# Side-chain replacements in a minibinder against SeqA

The target was the negative modulator of initiation of replication SeqA N-terminal domain-containing protein from Erythrobacteraceae.

Target sequence: MEMKQIEIDFEVYQAIEAERRSFSEPANAALRRLIGIESGYSDDDESFASLDDGAWSSKGVTLPEETSLRMEYNGSVKRAFISKGKWKTPRGIFNGPSPAAAAVATTKDGKTPTLNGWIYWRAKLPGTREWVPIQELRDKAKGR

Starting binder sequence: SMFEKEIRKKIIELLEKFGIKGIKVKEEPTKEELKELILYLLEENADELVKKIGEDEDMKFFREMNRVLIVVIAHQ

The predicted pose of the binder on its target:
Amino acid sequence: MEMKQIEIDFEVYQAIEAERRSFSEPANAALRRLIGIESGYSDDDESFASLDDGAWSSKGVTLPEETSLRMEYNGSVKRAFISKGKWKTPRGIFNGPSPAAAAVATTKDGKTPTLNGWIYWRAKLPGTREWVPIQELRDKAKGR
Amino acid sequence: SMFEKEIRKKIIELLEKFGIKGIKVKEEPTKEELKELILYLLEENADELVKKIGEDEDMKFFREMNRVLIVVIAHQ
Repeated sequence: MEMKQIEIDFEVYQAIEAERRSFSEPANAALRRLIGIESGYSDDDESFASLDDGAWSSKGVTLPEETSLRMEYNGSVKRAFISKGKWKTPRGIFNGPSPAAAAVATTKDGKTPTLNGWIYWRAKLPGTREWVPIQELRDKAKGR
Repeated sequence: SMFEKEIRKKIIELLEKFGIKGIKVKEEPTKEELKELILYLLEENADELVKKIGEDEDMKFFREMNRVLIVVIAHQ
């Protein structure tokens, strides 16, 4: 496939990045989807998870796209959110609660604690008012 | 540059949207100064913001500003 280069402004760039479903998805695929051209590209078999509206699932728990996450560590609040199936934080993008917790709890001098993120994070699902420890969600999924 | 101007504008828009006062934004910030400002807002200023606007609004601000941070980090 022959590729072309164009200059785009910040607003266009932001729209393309917001449409991207994963870090590995080419920007061209996101752009084709945004403007309505059928795409033959897909990340892999896991692209169905990207097509499932960006939810993250593990251990019987599903956190939808836009789920808010917070935890307290050493007297301060640390935060994350679910987008495109990932844990997004100011410290990076992660595949689960423990690496996200370790990242946001990493000290300024680079010391990274070992944390069980299931114990630390609380979630507020879209459309709800309550913050629930994600360990409770996991326990409910297990012990139904 | 134009990129920094757009990021600065977006930061100010978000601060106004959520009623956040007392944040000074440099007139012509560098990309690194913008990154440092956003990290301050998302990490060091978080406890005060929660007290002022509540947890729900704080999380909305956090999501929108974190998306701005991702754009800044990705920019070459």

All structures and binding outcomes here came from computation, and none was measured.

## 1. Asp58Ala and Ala74Gln

This mutant was predicted to impair binding severely and was set aside. In binder helix 3, Asp58 had formed a salt bridge with target Arg79, which alanine cannot make, while Ala74 had no lasting contact. No reliable complex emerged to show which replacement mattered.

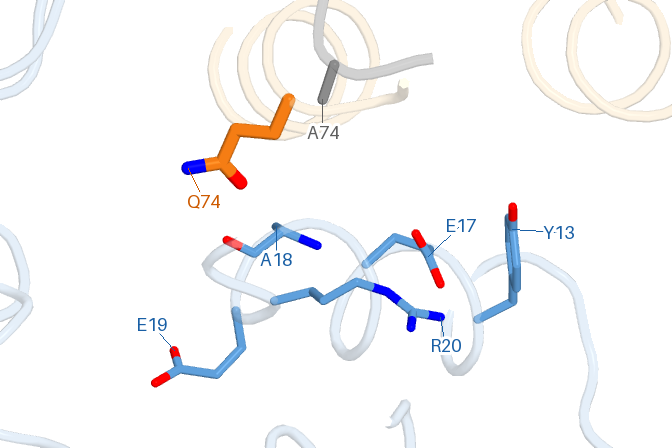
Ala74Gln near target Tyr13, Glu17 and Arg20, with the old side chain gray, the new one orange and target residues blue. In every panel, a dashed line is a polar contact in that particular model; some don't hold up in repeat predictions, and the text doesn't count them.

## 2. Ile7Val and Ile73Val

Together these were computed to be favorable, and the mutant became the reference, the design to beat. Neither isoleucine had touched the target consistently. Val7 in helix 1 now rested against target Phe10, and Val73 in helix 3 against target Phe23. Binder Phe3, Lys10 and Ile70 also gained contacts, so shorter side chains may have allowed a closer approach.

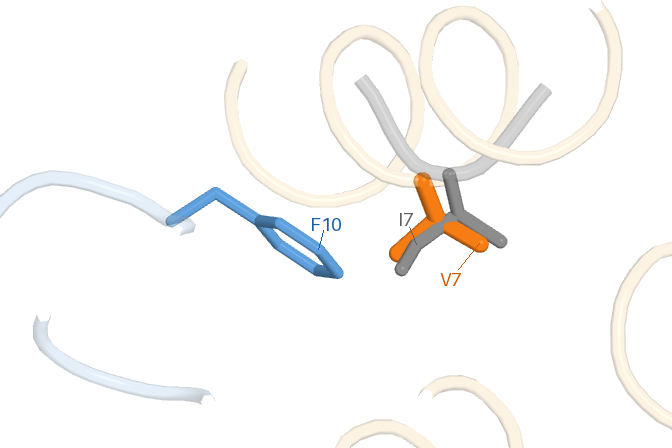
Ile7Val beside target Phe10.

## 3. Val7Ile and Glu55Leu

The pair was predicted to be deleterious, leaving the reference unchanged. In helix 3, Leu55 lay against target Arg70 and Trp131 but lacked glutamate's salt bridge to the former and hydrogen bond to the latter. The binder shifted, and helix 1, including Ile7, lost contact with target Phe10.

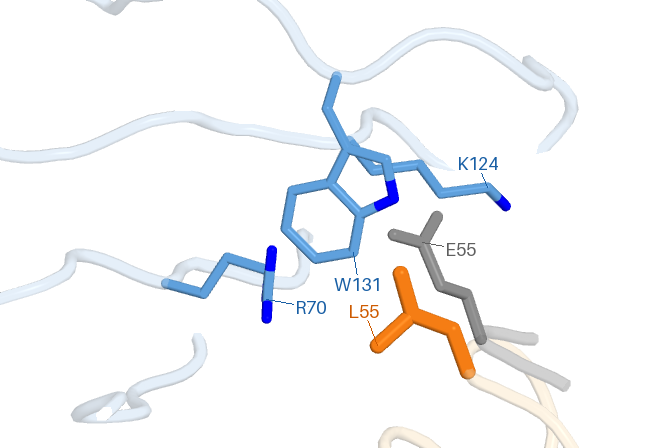
Glu55Leu with target Arg70, Lys124 and Trp131.

## 4. Ala46Pro and Arg67Glu

These were computed to be highly unfavorable and were dropped. No dependable pose was found. Proline may have distorted helix 2 near target Arg79, and the charge reversal in helix 3 replaced a salt bridge to target Glu66 with likely repulsion.

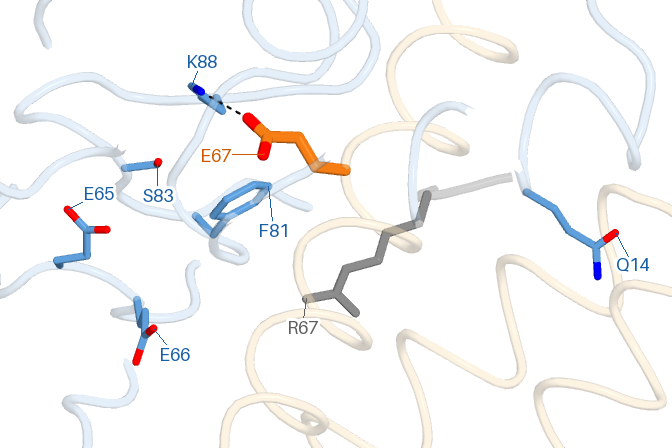
Arg67Glu near target Gln14, Glu66 and Phe81.

## 5. Leu39Asn and Phe62Trp

Predicted binding was greatly impaired, so the reference stood. Leu39 in helix 2 had touched target Pro90, while Phe62 in helix 3 had nestled among target Arg79, Ala80, Phe81 and Pro90. The mutant's placement was uncertain; asparagine was perhaps too polar, or tryptophan too bulky.

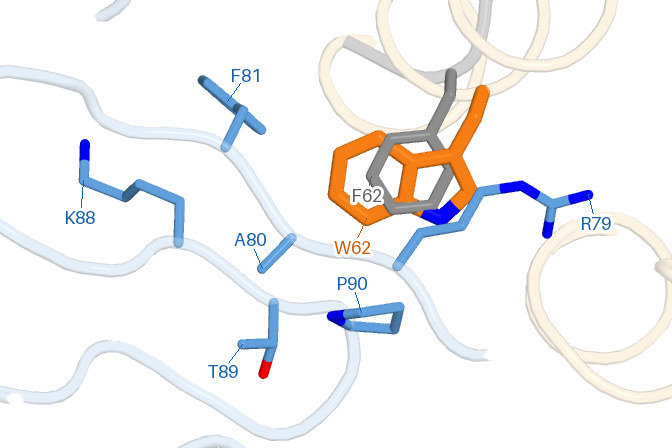
Phe62Trp among target Arg79, Ala80, Phe81 and Pro90.

## 6. Leu39Val and Glu64Asn

This mutant was predicted to be strongly deleterious and was discarded. It had no reliable pose. Glu64 in helix 3 had only grazed target Gln14, so suspicion fell on Val39, possibly too short to reach target Pro90, though both new residues also form helices less readily.

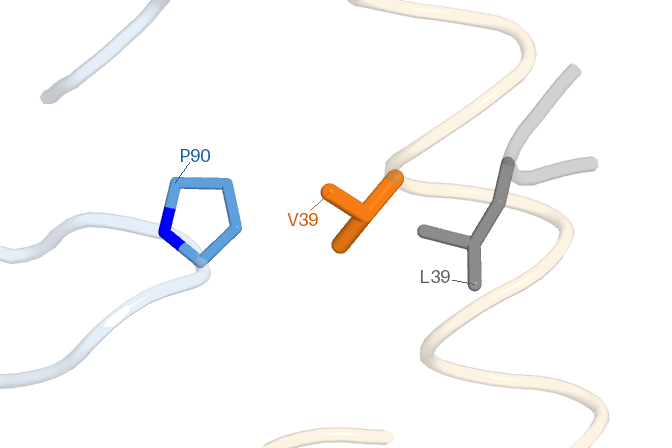
Leu39Val beside target Pro90.

## 7. Leu42His and Phe62Met

The combination was computed to be very unfavorable and was not kept. Leu42 in helix 2 had made a backbone hydrogen bond to target Arg79 and, like Phe62, covered target Pro90. Adding polarity and removing a flat ring probably disrupted this patch, but no trustworthy complex was available to check.

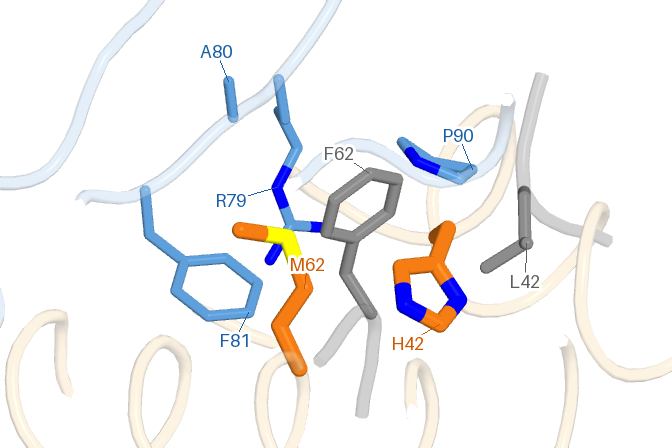
Leu42His and Phe62Met around target Arg79, Phe81 and Pro90.

## 8. Ala46Glu and Glu55Lys

These replacements were predicted to impair binding sharply, and the reference remained. Glu46 gained a salt bridge to target Arg79, but Lys55 lost glutamate's contacts with target Arg70 and Trp131, plausibly through charge repulsion. The binder moved, giving up contacts with target Phe10, Glu17 and Thr89.

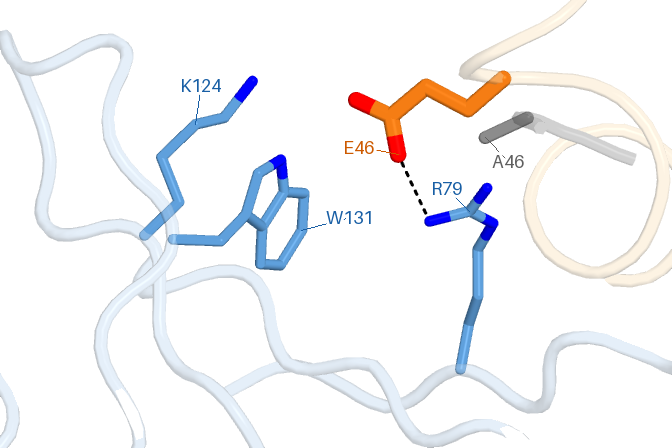
Ala46Glu near target Arg79, Lys124 and Trp131, with the old binder superimposed on the new pose.

## 9. Glu6Leu and Val7Ile

The mutant was computed to be unfavorable and was rejected. Both helix 1 positions lost their hold on target Phe10, and binder Ile70 left target Glu17 and Phe23. Extra hydrophobicity beside an aromatic ring did not guarantee packing.

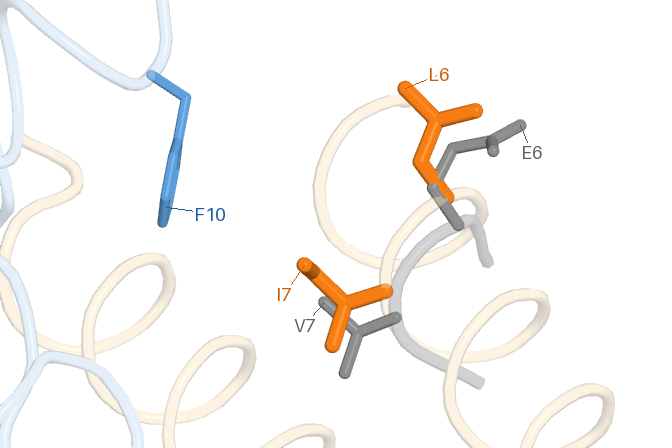
Glu6Leu and Val7Ile beside target Phe10.

## 10. Asp58Phe and Asn66Phe

This helix 3 pair was predicted to be beneficial and became the new reference. Phe66 gave up asparagine's hydrogen bond to the target Thr89 backbone but spread across target Phe23, Phe81, Lys88, Thr89 and Ile93, probably burying more nonpolar surface. Phe58 lay against target Arg79, whose charge was now met by binder Asp47 and Glu55. These gains apparently outweighed hydrogen bonds lost by binder Leu42 and Glu55, although neither phenylalanine was tested alone.

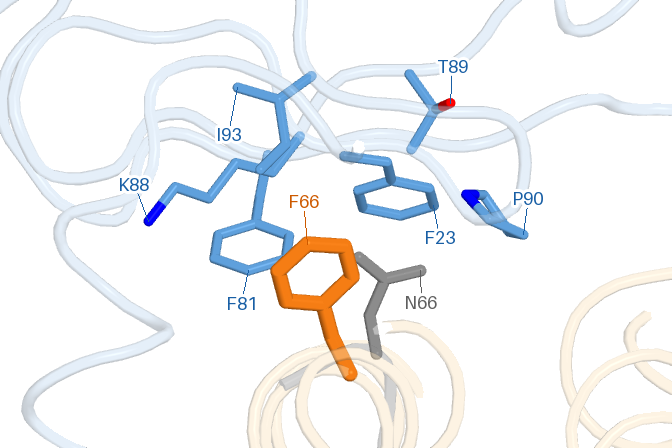
Asn66Phe among target Phe23, Phe81, Lys88, Thr89 and Ile93.

## 11. Val7Ile and Ala74Ser

These were predicted to improve binding and were carried into the reference. Ala74 had simply rested on target Glu17; Ser74 hydrogen-bonded to it and touched target Arg20, as binder Ile70 now did too. Ile7 kept valine's contact with target Phe10. The small hydroxyl, well suited to a charged surface, was the likelier contributor.

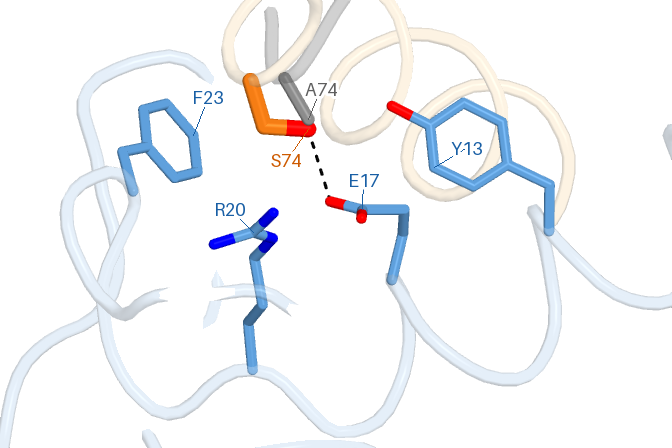
Ala74Ser near target Glu17, Arg20 and Phe23.

## 12. Lys10Tyr and Glu43Phe

The outcome was computed to be unfavorable, and neither replacement was retained. Tyr10 stayed on target Phe10 and added a hydrogen bond to target Gln14. In helix 2, Phe43 touched target Lys78, Pro90 and Val104 but surrendered the salt bridge to target Arg91, which may have mattered more than the new contacts.

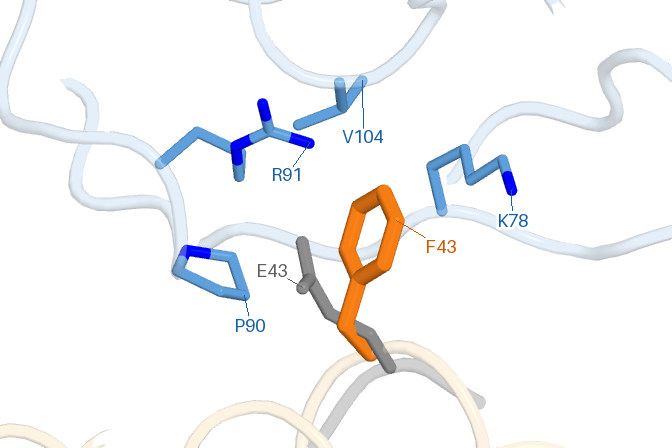
Glu43Phe among target Lys78, Pro90, Arg91 and Val104.

## 13. Glu55Gln and Phe66Leu

This mutant was predicted to be deleterious, so the reference held. Uncharged Gln55 still touched target Trp131 but lost the salt bridges to target Arg70 and Arg79. The smaller Leu66 no longer reached target Phe23 or Ile93. Either loss could have been responsible.

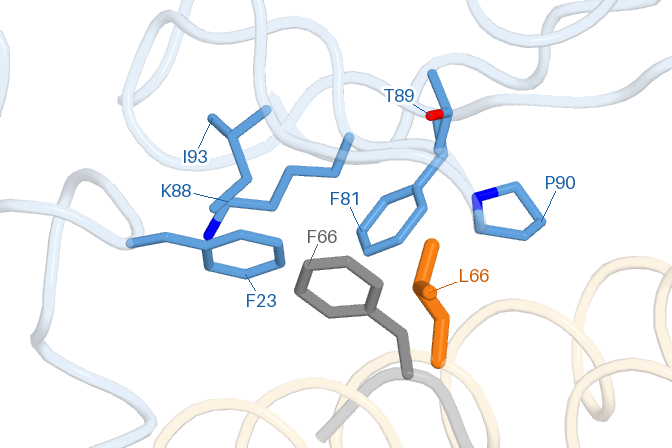
Phe66Leu with target Phe23, Phe81 and Ile93.

## 14. Glu43Asp and Arg63Ala

The pair was predicted to impair binding and was set aside. Asp43 formed salt bridges with target Lys78 and Arg91 but no longer covered target Pro90. In helix 3, Ala63 kept arginine's contact with target Phe81 but lost target Glu66. Side-chain length seemed to matter at one or both sites.

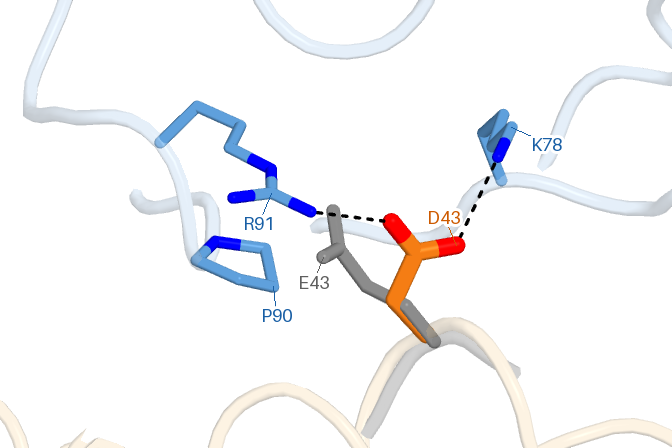
Glu43Asp near target Lys78, Pro90 and Arg91.

## 15. Met2Asn and Phe66Tyr

These were computed to be unfavorable and went no further. Position 2 in helix 1 made no persistent contact in either form. Tyr66 hydrogen-bonded to the target Thr89 backbone but lost target Ile93, suggesting that a hydroxyl fitted this site less well than a plain ring.

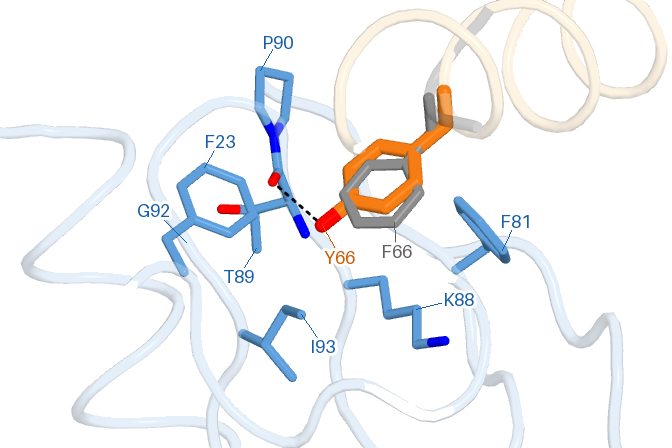
Phe66Tyr among target Phe23, Phe81, Thr89 and Ile93.

## 16. Arg63Asn and Val73Met

This mutant was predicted to be markedly deleterious and was dropped. Asn63 kept target Phe81 but lost target Glu66, while Met73 touched target Phe23 as valine had. Such modest contact changes did not explain the size of the effect.

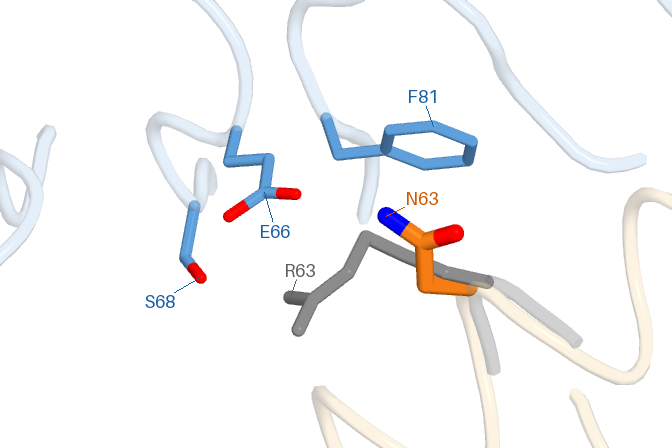
Arg63Asn near target Glu66, Ser68 and Phe81.

## 17. Asp56Gln and Phe62Gln

Binding was predicted to be impaired, and the reference stayed. In helix 3, Gln56 lost the salt bridge to target Lys124. Gln62 hydrogen-bonded to the target Arg79 backbone but abandoned target Ala80 and Pro90, probably a poor exchange for the ring's packing.

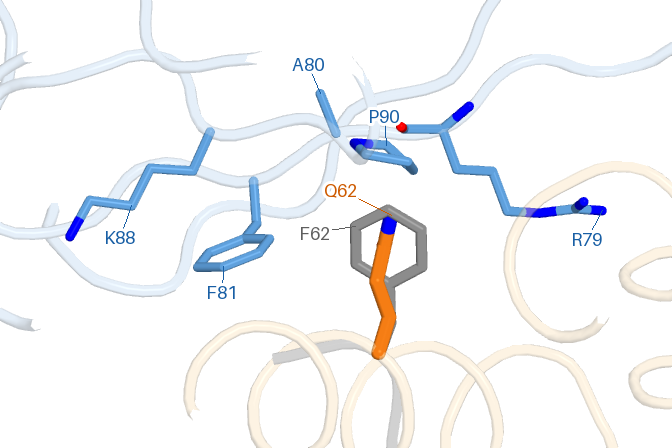
Phe62Gln among target Arg79, Ala80, Phe81 and Pro90.

## 18. Glu6Lys and Phe58Thr

The combination was computed to be strongly unfavorable and was rejected. Lys6 left target Phe10, and Thr58 left target Arg79. As with alanine earlier, a small uncharged residue at position 58 may have been unable to engage that arginine.

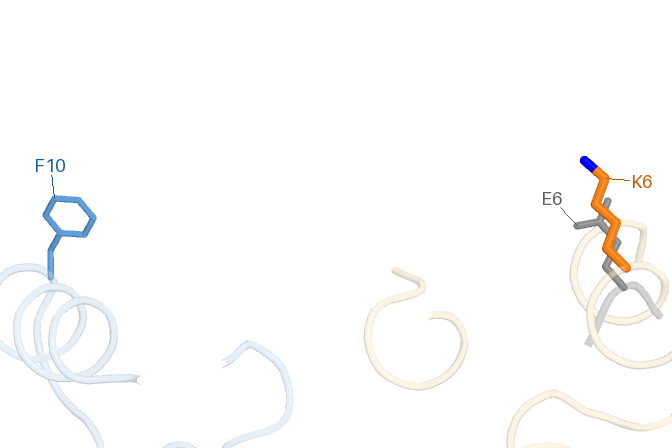
Glu6Lys beside target Phe10.

## 19. Lys10Glu and Val73Thr

This mutant was predicted to be roughly neutral and did not displace the reference. Glu10 lost target Phe10, and Thr73 lost target Phe23, suggesting that these particular contacts contributed little by this stage.

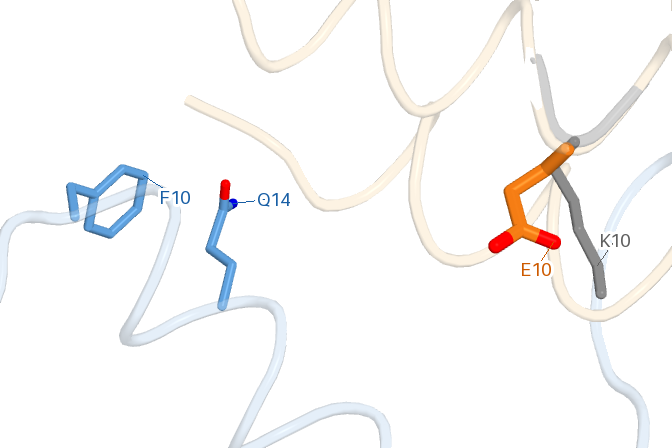
Lys10Glu near target Phe10 and Gln14.

## The final design

Mutant 11 was the best overall, with a confidently modelled interface and predicted binding far better than the start. It carried Asp58Phe, Asn66Phe, Ile73Val and Ala74Ser; position 7 had returned to isoleucine.

Final binder sequence: SMFEKEIRKKIIELLEKFGIKGIKVKEEPTKEELKELILYLLEENADELVKKIGEDEFMKFFREMFRVLIVVVSHQ

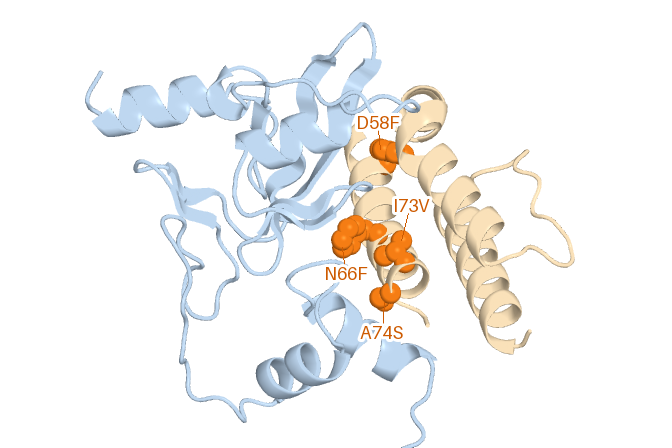
The final complex, with the target pale blue, the binder pale orange and side chains that differ from the start as orange spheres.

## What this target wants

Because replacements came in pairs, preferences at single positions were inferences. The predictions favored a nonpolar core, with binder Phe62 and Phe66 against target Phe81 and its neighbors, binder Leu39 and Leu42 on target Pro90, and binder Phe58 along target Arg79.

Around that core they favored acidic binder residues facing basic target ones: Glu43 with Arg91, Glu55 with Arg70 and Arg79, and Asp56 with Lys124. They also favored the long binder Arg63 reaching target Glu66, and a small hydrogen-bond donor, Ser74, at target Glu17. Binder Glu6 and Ile7 covered target Phe10, while binder positions 10 and 73 tolerated some change.

The predictions argued against removing or reversing the acidic charges, reversing binder Arg67, substituting the core phenylalanines or leucines, and putting a small uncharged residue at position 58. A new hydrogen bond or salt bridge was often not enough when established contacts were lost alongside it.